Designing a nanobody against a sigma-70 region 2 protein

A lone cysteine, set among charged and aromatic side chains, marks a largely helical site on the target, an RNA polymerase sigma-70 region 2 domain-containing protein from Bacillota. The binder is a nanobody with three variable loops, CDR1 to CDR3. Every structure and outcome here is computed by a predictive model, with nothing measured in a lab.

Target sequence: MKHSVLSLEEYFIRTGFYDLLPLATEIAENLRFSQEEMSEAVCKVYDKFYRYPPTRNRTAWFGLVFKEKLFEARGDLLSLQSQK

Starting nanobody: EVQVVESGGGLVQPGGSLRLSCAASGFTFDEYINTIAWYRQAPGNQHERVAIIYHNGLTFYRDSVKGRFTISRDNAKNTGYLQMNSLKSEDTAVYYCATTLENRGSPGPDRIYWGQGTQVTVSS

This is the structural model for those sequences.
Amino acid sequence: MKHSVLSLEEYFIRTGFYDLLPLATEIAENLRFSQEEMSEAVCKVYDKFYRYPPTRNRTAWFGLVFKEKLFEARGDLLSLQSQK
Amino acid sequence: EVQVVESGGGLVQPGGSLRLSCAASGFTFDEYINTIAWYRQAPGNQHERVAIIYHNGLTFYRDSVKGRFTISRDNAKNTGYLQMNSLKSEDTAVYYCATTLENRGSPGPDRIYWGQGTQVTVSS
Repeated sequence: MKHSVLSLEEYFIRTGFYDLLPLATEIAENLRFSQEEMSEAVCKVYDKFYRYPPTRNRTAWFGLVFKEKLFEARGDLLSLQSQK
Repeated sequence: EVQVVESGGGLVQPGGSLRLSCAASGFTFDEYINTIAWYRQAPGNQHERVAIIYHNGLTFYRDSVKGRFTISRDNAKNTGYLQMNSLKSEDTAVYYCATTLENRGSPGPDRIYWGQGTQVTVSS
């Protein structure tokens, strides 16, 4: 039982990246990230997109940023000491 | 310099309520808060994330607090809140606010800033 109330698909719909769910899934599976990490990562992508949307090639931008945000989502769970 | 300050901790009886606040300040013009999260640590335990709220308003909760705690934010005040209801003795801990800031000039990971902590004690 997870603390999330939405499905992975619903997170992608609500953030406006549902069309990129197949790409996101491929990235996350190749790097062995969980669906919970994907759900948080796409929220982080939206937070960046909202203020600084890409001017070119949304798909390539998403791929780069989503990968970055997967690692950030994993890191959020590890420690208060992340900044040391 | 970015500062994060928690308040609202205290001593409460089981079943009681507290509201924690997390105020963030000291941003440069190209920084703004993406996420606000609450972590807690009891003596002898590791830190655990309790709740997080993203800029778009979507939230995630630890299972043990779901339905009892509510995270919210007021973006105009750069302030987050944790409403804690139906408190139990196992909720006793120091609660820390963590904020992540977006720096639009950097493609790297967001920076995380922590407050000093506020003590919550649930005791009969």

Numbering runs sequentially along each chain and follows no antibody scheme. Edits are always in the nanobody, and the residues they touch are the target's. Each mutant is built on and compared with the baseline, the best design so far, and its edits carry forward only if it becomes the new baseline.

1. Problem: CDR2 Leu58 rests against target Tyr11, Arg14 and Cys43, while Tyr61 has no lasting contact. CDR3 Gly108 and Pro109 graze target Glu68. What do L58I, Y61R, G108Q and P109L do? Solution: The mutant is predicted to bind far more weakly, and it cannot be placed reliably on the target. Isoleucine branches closer to the backbone than leucine and may fit poorly beside Cys43, but any of the four edits could be responsible.

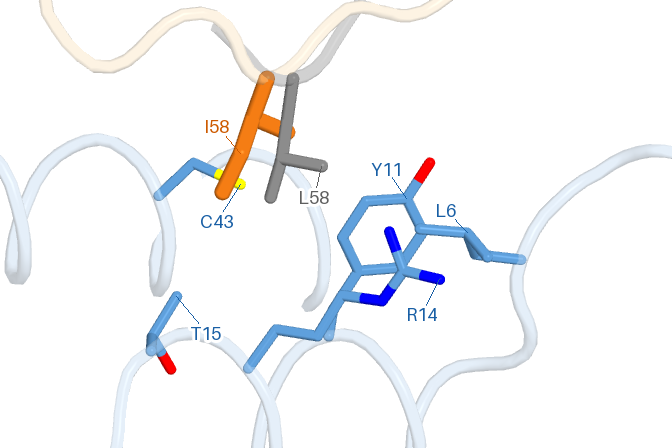
L58I is shown with the old side chain gray, the new one orange, and target residues including Tyr11, Arg14 and Cys43 blue. Throughout, dashed lines are the polar contacts of just the one model drawn; only those that persist from model to model count as bonds in the text.

2. Problem: In CDR1, Tyr32 leans on target Arg51 and Thr35 brushes Asp47. Leu58 lies against target Tyr11, Arg14 and Cys43, and CDR3 Ile112 has no regular partner. How do Y32R, T35R, L58D and I112V fare? Solution: They come out far behind in the prediction, with no dependable pose. Burying aspartate's charge where leucine sat is probably costly, even near Arg14, and the new Arg32 may repel target Arg51.

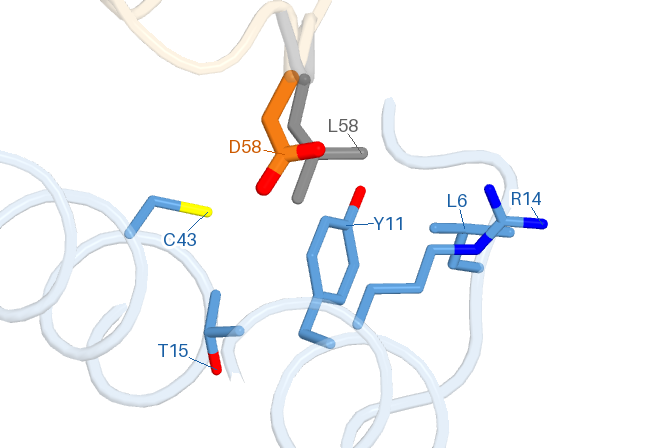
L58D, laid onto the earlier pose, appears beside target Tyr11, Arg14 and Cys43.

3. Problem: CDR2 Tyr54 hydrogen-bonds to target Glu40 and lies across Cys43, Lys44 and Asp47. Its neighbor His55 has a backbone hydrogen bond with Asp47 and touches Tyr50, while Asn56 meets Tyr46. What follows from Y54W, H55R and N56G, plus I112T off the interface? Solution: Predicted binding is much weaker, and no clear pose emerges. Tryptophan lacks tyrosine's hydroxyl and glycine may loosen the loop, though these effects cannot be separated.

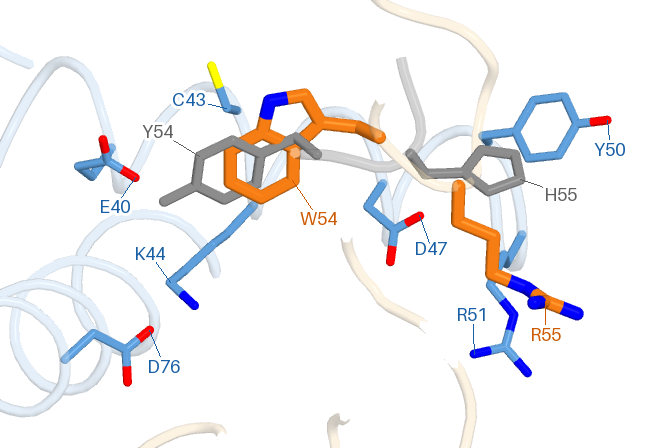
Y54W and H55R are shown with target Glu40, Cys43, Asp47 and Tyr50.

4. Problem: CDR2 Phe60 covers target Tyr11, Ser39, Glu40 and Cys43. Binder Tyr32 meets Arg51, His55 meets Asp47 and Tyr50, and CDR3 Tyr113 has no stable contact. What about Y32W, H55Q, F60I and Y113A? Solution: The prediction is about level, so the baseline stays. Trp32 only grazes Arg51, Gln55 keeps the backbone bond, and Ile60 retains Tyr11 and Glu40. The pose shifts, and new contacts from binder Asp30 and Ile33 may offset the losses.

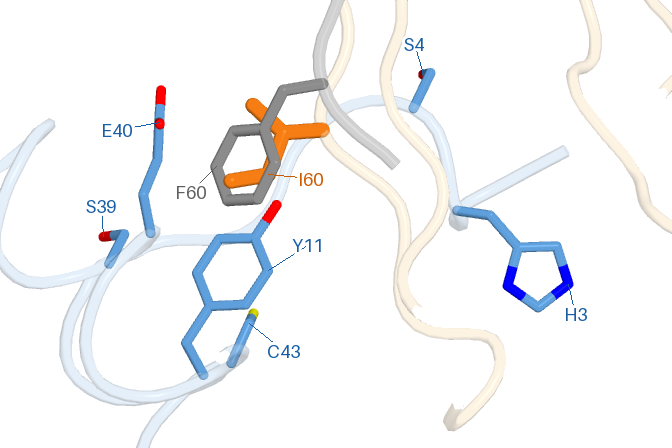
F60I is shown with target Tyr11, Ser39, Glu40 and Cys43.

5. Problem: Leu58 touches target Tyr11, Arg14 and Cys43. CDR3 Glu102 forms a salt bridge with target Lys48 and, like Arg104, touches Tyr52. What is the effect of L58F, E102P, R104P and I112T? Solution: This mutant is predicted to bind far more tightly and becomes the baseline. Phe58 keeps leucine's contacts and also reaches target Leu6. Both prolines touch Tyr52, and Pro102 meets Arg51. The salt bridge is gone, but binder Asn103 and Gly105 gain backbone hydrogen bonds with Lys48, as Gly108 does with Glu68. The larger ring probably fills its patch better, and proline may hold CDR3 in a useful shape, but no edit is tested alone.

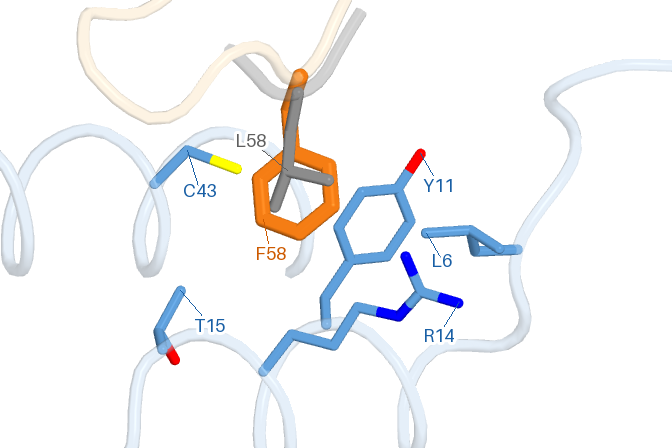
L58F is shown with target Leu6, Tyr11, Arg14 and Cys43.

6. Problem: Phe58 and Phe60 now both touch target Tyr11 and Cys43. In CDR3, Pro107 rests on Glu68 and Asp110 skims Lys69. Where do F58Y, F60L, P107M and D110E lead? Solution: The mutant falls far behind in the prediction, with its placement uncertain. A smaller side chain at 60 is tolerated in mutant 4, so a poorly accommodated hydroxyl at 58 or the CDR3 edits may matter more.

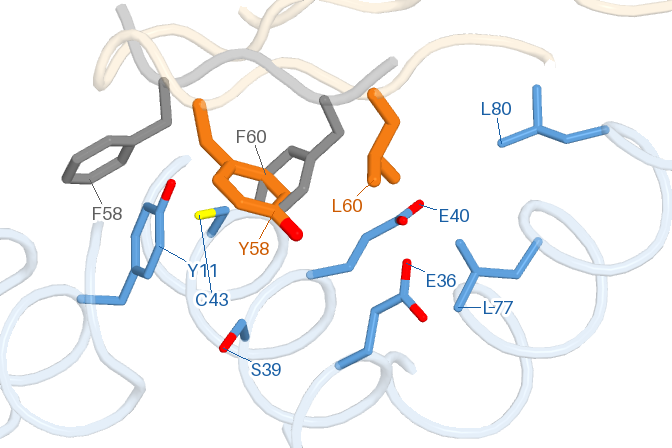
F58Y and F60L are shown with target Tyr11, Glu40 and Cys43.

7. Problem: Tyr32 leans on target Arg51, Asn103 has its backbone bond with Lys48, and Pro109 lightly touches Glu68 and Glu72. What do Y32Q, N103V and P109K do? Solution: Binding is predicted to be far weaker. None of the new residues holds a contact. Binder Pro102 and Pro104 also leave Tyr52, and Gly105 loses Lys48. Losses spreading along CDR3 suggest an altered loop shape, perhaps because branched valine prefers different backbone angles from asparagine.

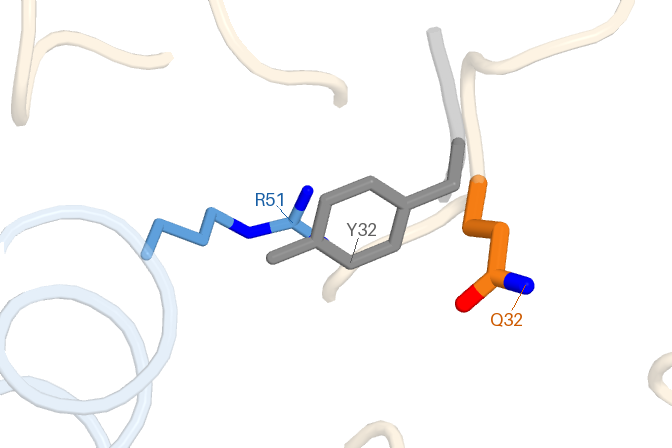
Y32Q is shown near target Arg51, with the old binder laid onto the new pose.

8. Problem: CDR1 Tyr32 and Asn34 touch target Arg51 and Asp47, respectively. CDR3 Ser106 grazes Lys48, Trp61 and Val65, and Gly108 has backbone bonds with Lys48 and Glu68. How do Y32Q, N34M, S106D and G108K compare? Solution: Predicted binding is essentially unchanged, and the edits are not kept. Gln32 and Met34 lose contact, Asp106 hydrogen-bonds to Trp61, and Lys108 preserves the backbone bonds. Since Y32Q is tolerated here, the CDR3 edits are the likelier cause in mutant 7.

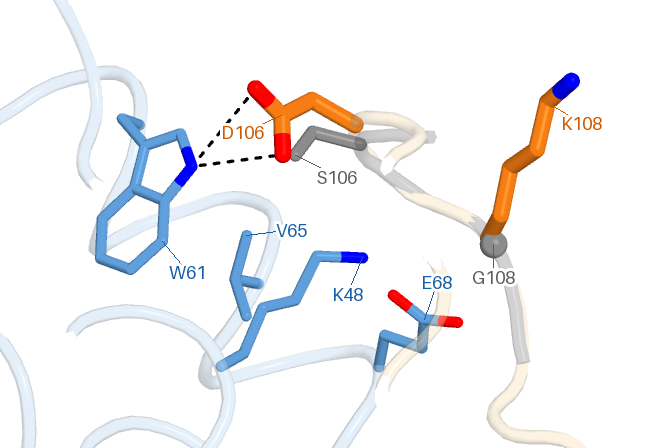
G108K and S106D are shown with target Lys48, Trp61, Val65 and Glu68.

9. Problem: Tyr54 bonds to target Glu40 and covers Cys43, Lys44 and Asp47, while Tyr32 meets Arg51 and Pro104 meets Tyr52. What happens with Y32M, Y54R and P104A? Solution: The mutant comes out far behind in the prediction and has no trustworthy pose. Arginine could pair with the two acids, but it gives up the aromatic ring and brings positive charge near Lys44, a plausible source of the loss.

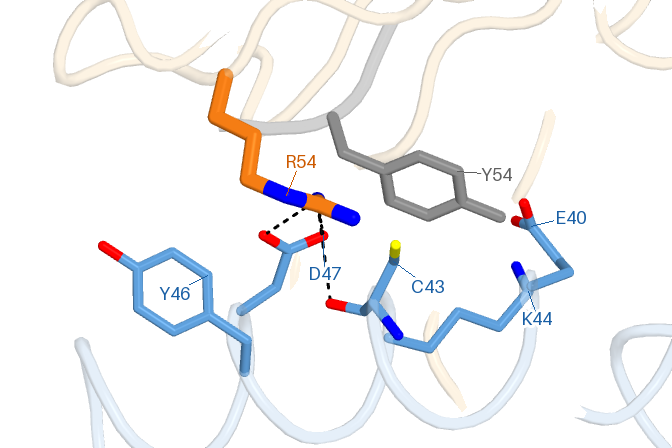
Y54R is shown with target Glu40, Cys43, Lys44 and Asp47.

10. Problem: CDR1 Asp30 has a salt bridge and a backbone bond with target Arg51. Pro102 touches Arg51 and Tyr52, and Asn103 and Gly105 have backbone bonds with Lys48. What comes of D30S, P102A, N103D and G105A? Solution: The mutant is predicted to bind much more weakly. The pose shifts, Ser30 is out of contact, and CDR3 loses its backbone bonds with Lys48 and Glu68, although binder Asp110 gains a salt bridge with Arg51. Removing proline's constraint or adding a methyl group to glycine may distort the loop.

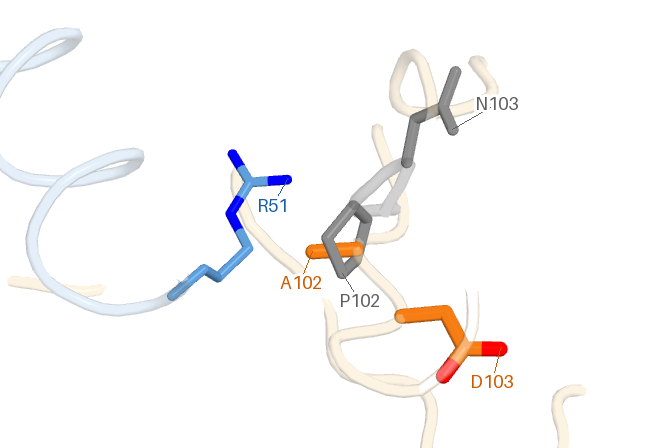
P102A and N103D are shown near target Arg51, with the old binder laid onto the new pose.

11. Problem: In CDR2, His55 meets target Asp47 and Tyr50, and Thr59 brushes Tyr11. In CDR3, Pro104 touches Tyr52 and Gly105 bonds with Lys48. How do H55E, T59W, P104Y and G105W fare? Solution: The prediction puts them far behind, without a settled pose to explain why. Glutamate may repel Asp47, and tryptophan may not fit where glycine approaches Lys48.

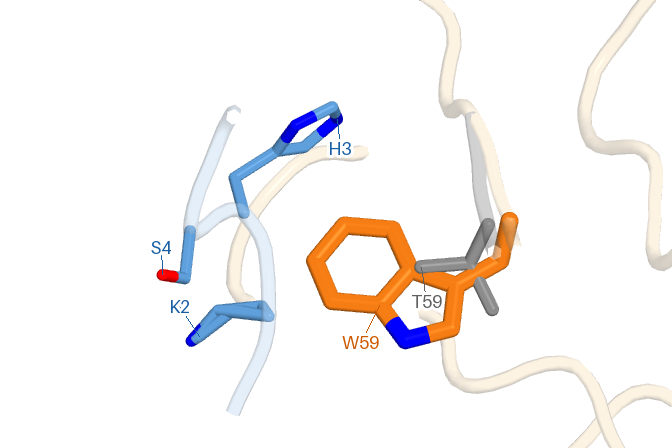
T59W is shown with target Lys2, His3 and Ser4.

12. Problem: Phe60 covers target Tyr11, Ser39, Glu40 and Cys43, Pro107 rests on Glu68, and Thr59 and Ser106 make only glancing contacts. What do T59V, F60K, S106V and P107H change? Solution: Much weaker binding is predicted. Lys60 hydrogen-bonds to Ser39 but leaves Cys43, Val106 meets Leu64, and His107 only skims Glu68. Binder Tyr54 also loses Lys44, and Gly108 loses Lys48. Together with mutant 4, this suggests that position 60 prefers a nonpolar side chain.

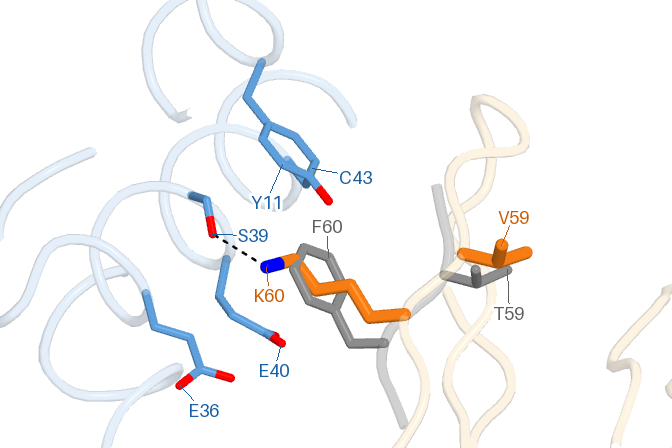
F60K and T59V are shown with target Tyr11, Ser39, Glu40 and Cys43.

13. Problem: Tyr54 hydrogen-bonds to target Glu40, Asn34 touches Asp47, Ser106 grazes Trp61 and nearby residues, and Pro107 meets Glu68. What about N34R, Y54F, S106G and P107L? Solution: This mutant lands far behind in the prediction, and its pose is unresolved. Phenylalanine keeps the ring but lacks the hydroxyl, hinting that the Glu40 bond matters. A bulky Arg34 or a looser CDR3 could equally be the cause.

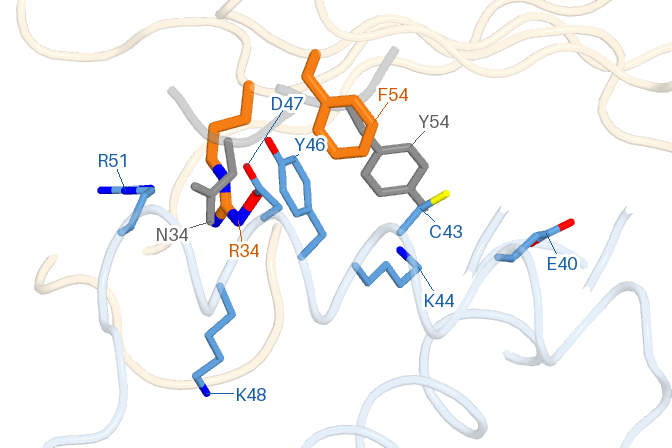
Y54F and N34R are shown with target Glu40, Lys44, Asp47 and Lys48.

14. Problem: Tyr54 spans the target helix from Glu40 to Asp47, where Asn34 also touches. Pro104 and Pro107 rest on Tyr52 and Glu68, respectively. What follows from N34K, Y54L, P104V and P107Y? Solution: The mutant is predicted to bind far more weakly. In a shifted pose, Lys34 still touches Asp47 and Leu54 meets Cys43 and Tyr46, but the Glu40 bond from position 54 is gone. Val104 and Tyr107 hold no contact, and binder Phe58 leaves Leu6, Tyr11 and Cys43. Tyr54 may therefore help position all of CDR2.

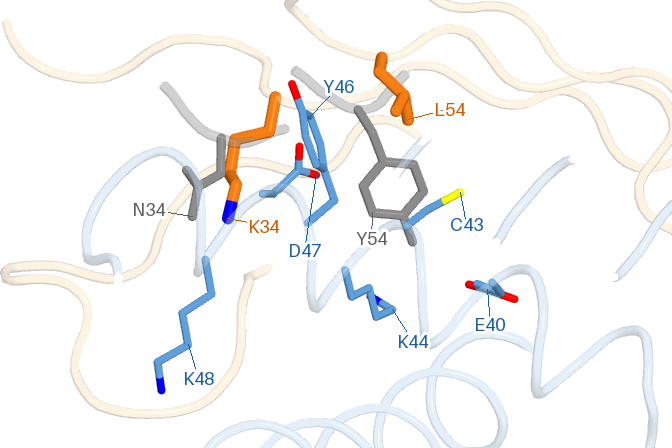
Y54L and N34K are shown with target Glu40, Cys43, Tyr46 and Asp47.

15. Problem: His55 has a backbone bond with target Asp47 and touches Tyr50, Asn56 touches Tyr46, and Pro104 touches Tyr52. What is the effect of H55F, N56F and P104R? Solution: The mutant comes out ahead in the prediction and becomes the baseline. Phe55 keeps histidine's contacts, Phe56 reaches both Tyr46 and Tyr50, and Phe58 adds Thr15 and Tyr46. Broader nonpolar contact with the target's tyrosines is the likely benefit. The restored Arg104 still touches Tyr52, so proline seems unnecessary there.

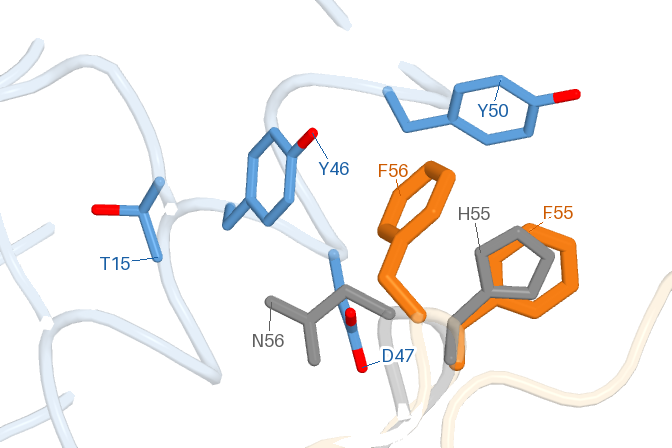
N56F and H55F are shown with target Thr15, Tyr46, Asp47 and Tyr50.

16. Problem: Tyr54 now hydrogen-bonds to target Glu40 and Lys44, and Phe55 meets Asp47 and Tyr50. Thr59 brushes Tyr11, and Thr112 has no regular partner. Where do Y54R, F55H, T59S and T112E lead? Solution: Predicted binding is far weaker. Arg54 forms salt bridges with Glu40 and Asp47 but sits near the like charge of Lys44. The pose shifts, His55 moves to Tyr46, and binder Phe56 and Phe58 lose their recent gains. As mutant 9 also hints, charge pairing seems a poor substitute for tyrosine's fit.

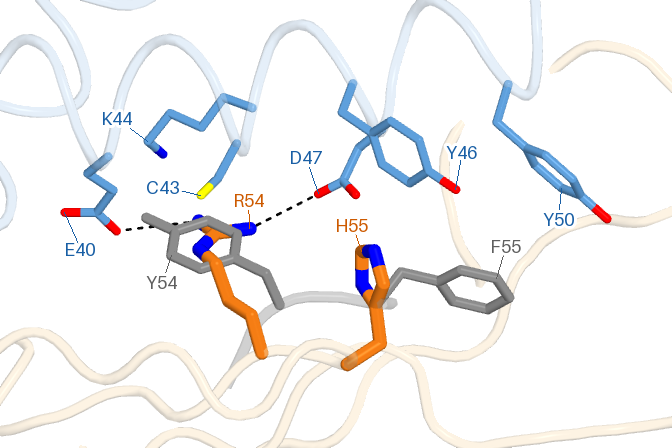
Y54R and F55H are shown with target Glu40, Lys44, Tyr46 and Asp47.

17. Problem: Asp30 has a backbone bond with target Arg51, and Asn103 has one with Lys48. Asn34 touches Asp47, and Phe55 meets Asp47 and Tyr50. What do D30S, N34S, F55L and N103D do? Solution: The mutant is predicted to bind more tightly, and its edits are kept. Ser30 has a backbone bond with Tyr52, Ser34 hydrogen-bonds to Asp47, and Leu55 keeps the old contacts while also pressing against Asp47. Asp103 retains Lys48. Binder Tyr32, Gly108 and Asp110 gain hydrogen bonds with Asp47, Lys69 and Glu72, respectively. Smaller side chains may let the loops settle closer. D30S and N103D also occur in mutant 10, which points to P102A or G105A as the trouble there.

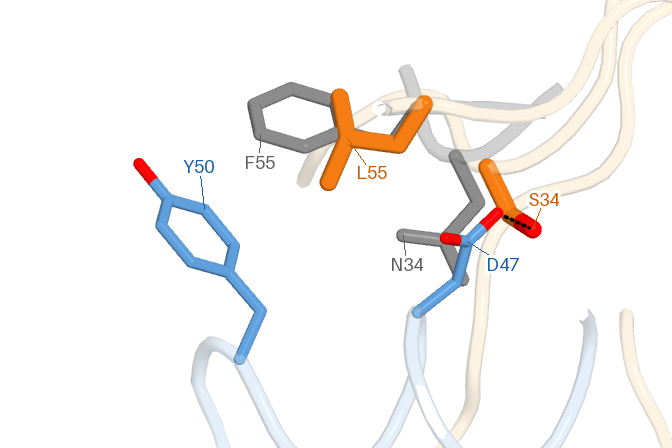
F55L and N34S are shown with target Asp47 and Tyr50.

Mutant 17 is the best design overall. It carries D30S, N34S, H55L, N56F, L58F, E102P, N103D and I112T, has a confidently modelled interface, and is predicted to bind far more tightly than the start.

Final nanobody: EVQVVESGGGLVQPGGSLRLSCAASGFTFSEYISTIAWYRQAPGNQHERVAIIYLFGFTFYRDSVKGRFTISRDNAKNTGYLQMNSLKSEDTAVYYCATTLPDRGSPGPDRTYWGQGTQVTVSS

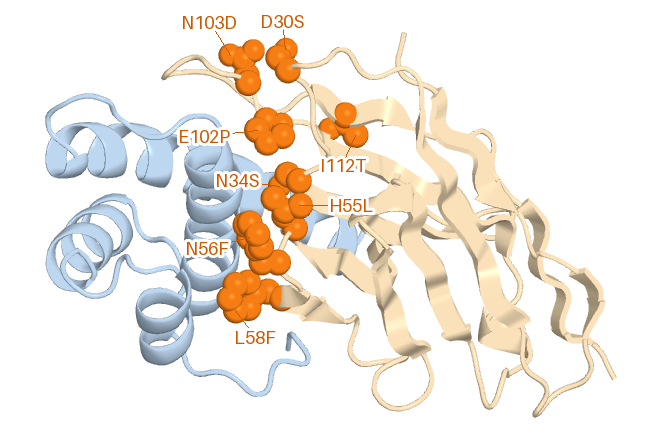
The final complex is shown with the target pale blue, the binder pale orange and side chains that differ from the start as orange spheres.

The predictions favor a largely aromatic CDR2 around target Cys43, though grouped edits make each preference an inference. Position 54 suits tyrosine, which lies along the helix and bonds to target Glu40; every mutant replacing it falls far behind. Phenylalanines at 58 and 60 cover target Tyr11 and Cys43, while leucine at 55 and phenylalanine at 56 together cover Tyr46 and Tyr50. In CDR1, a small polar residue at 34 suits target Asp47, and framework Arg49 pairs with Glu40 and Asp76.

CDR3 appears to contribute mainly through its shape. The predictions favor proline at 102, asparagine or aspartate at 103 and glycine at 105, in a loop that makes backbone bonds with target Lys48 and Glu68. They disfavor mutants that put charge at binder positions 54, 55, 58 or 60, enlarge Gly105 or replace Pro107, even when a new salt bridge appears.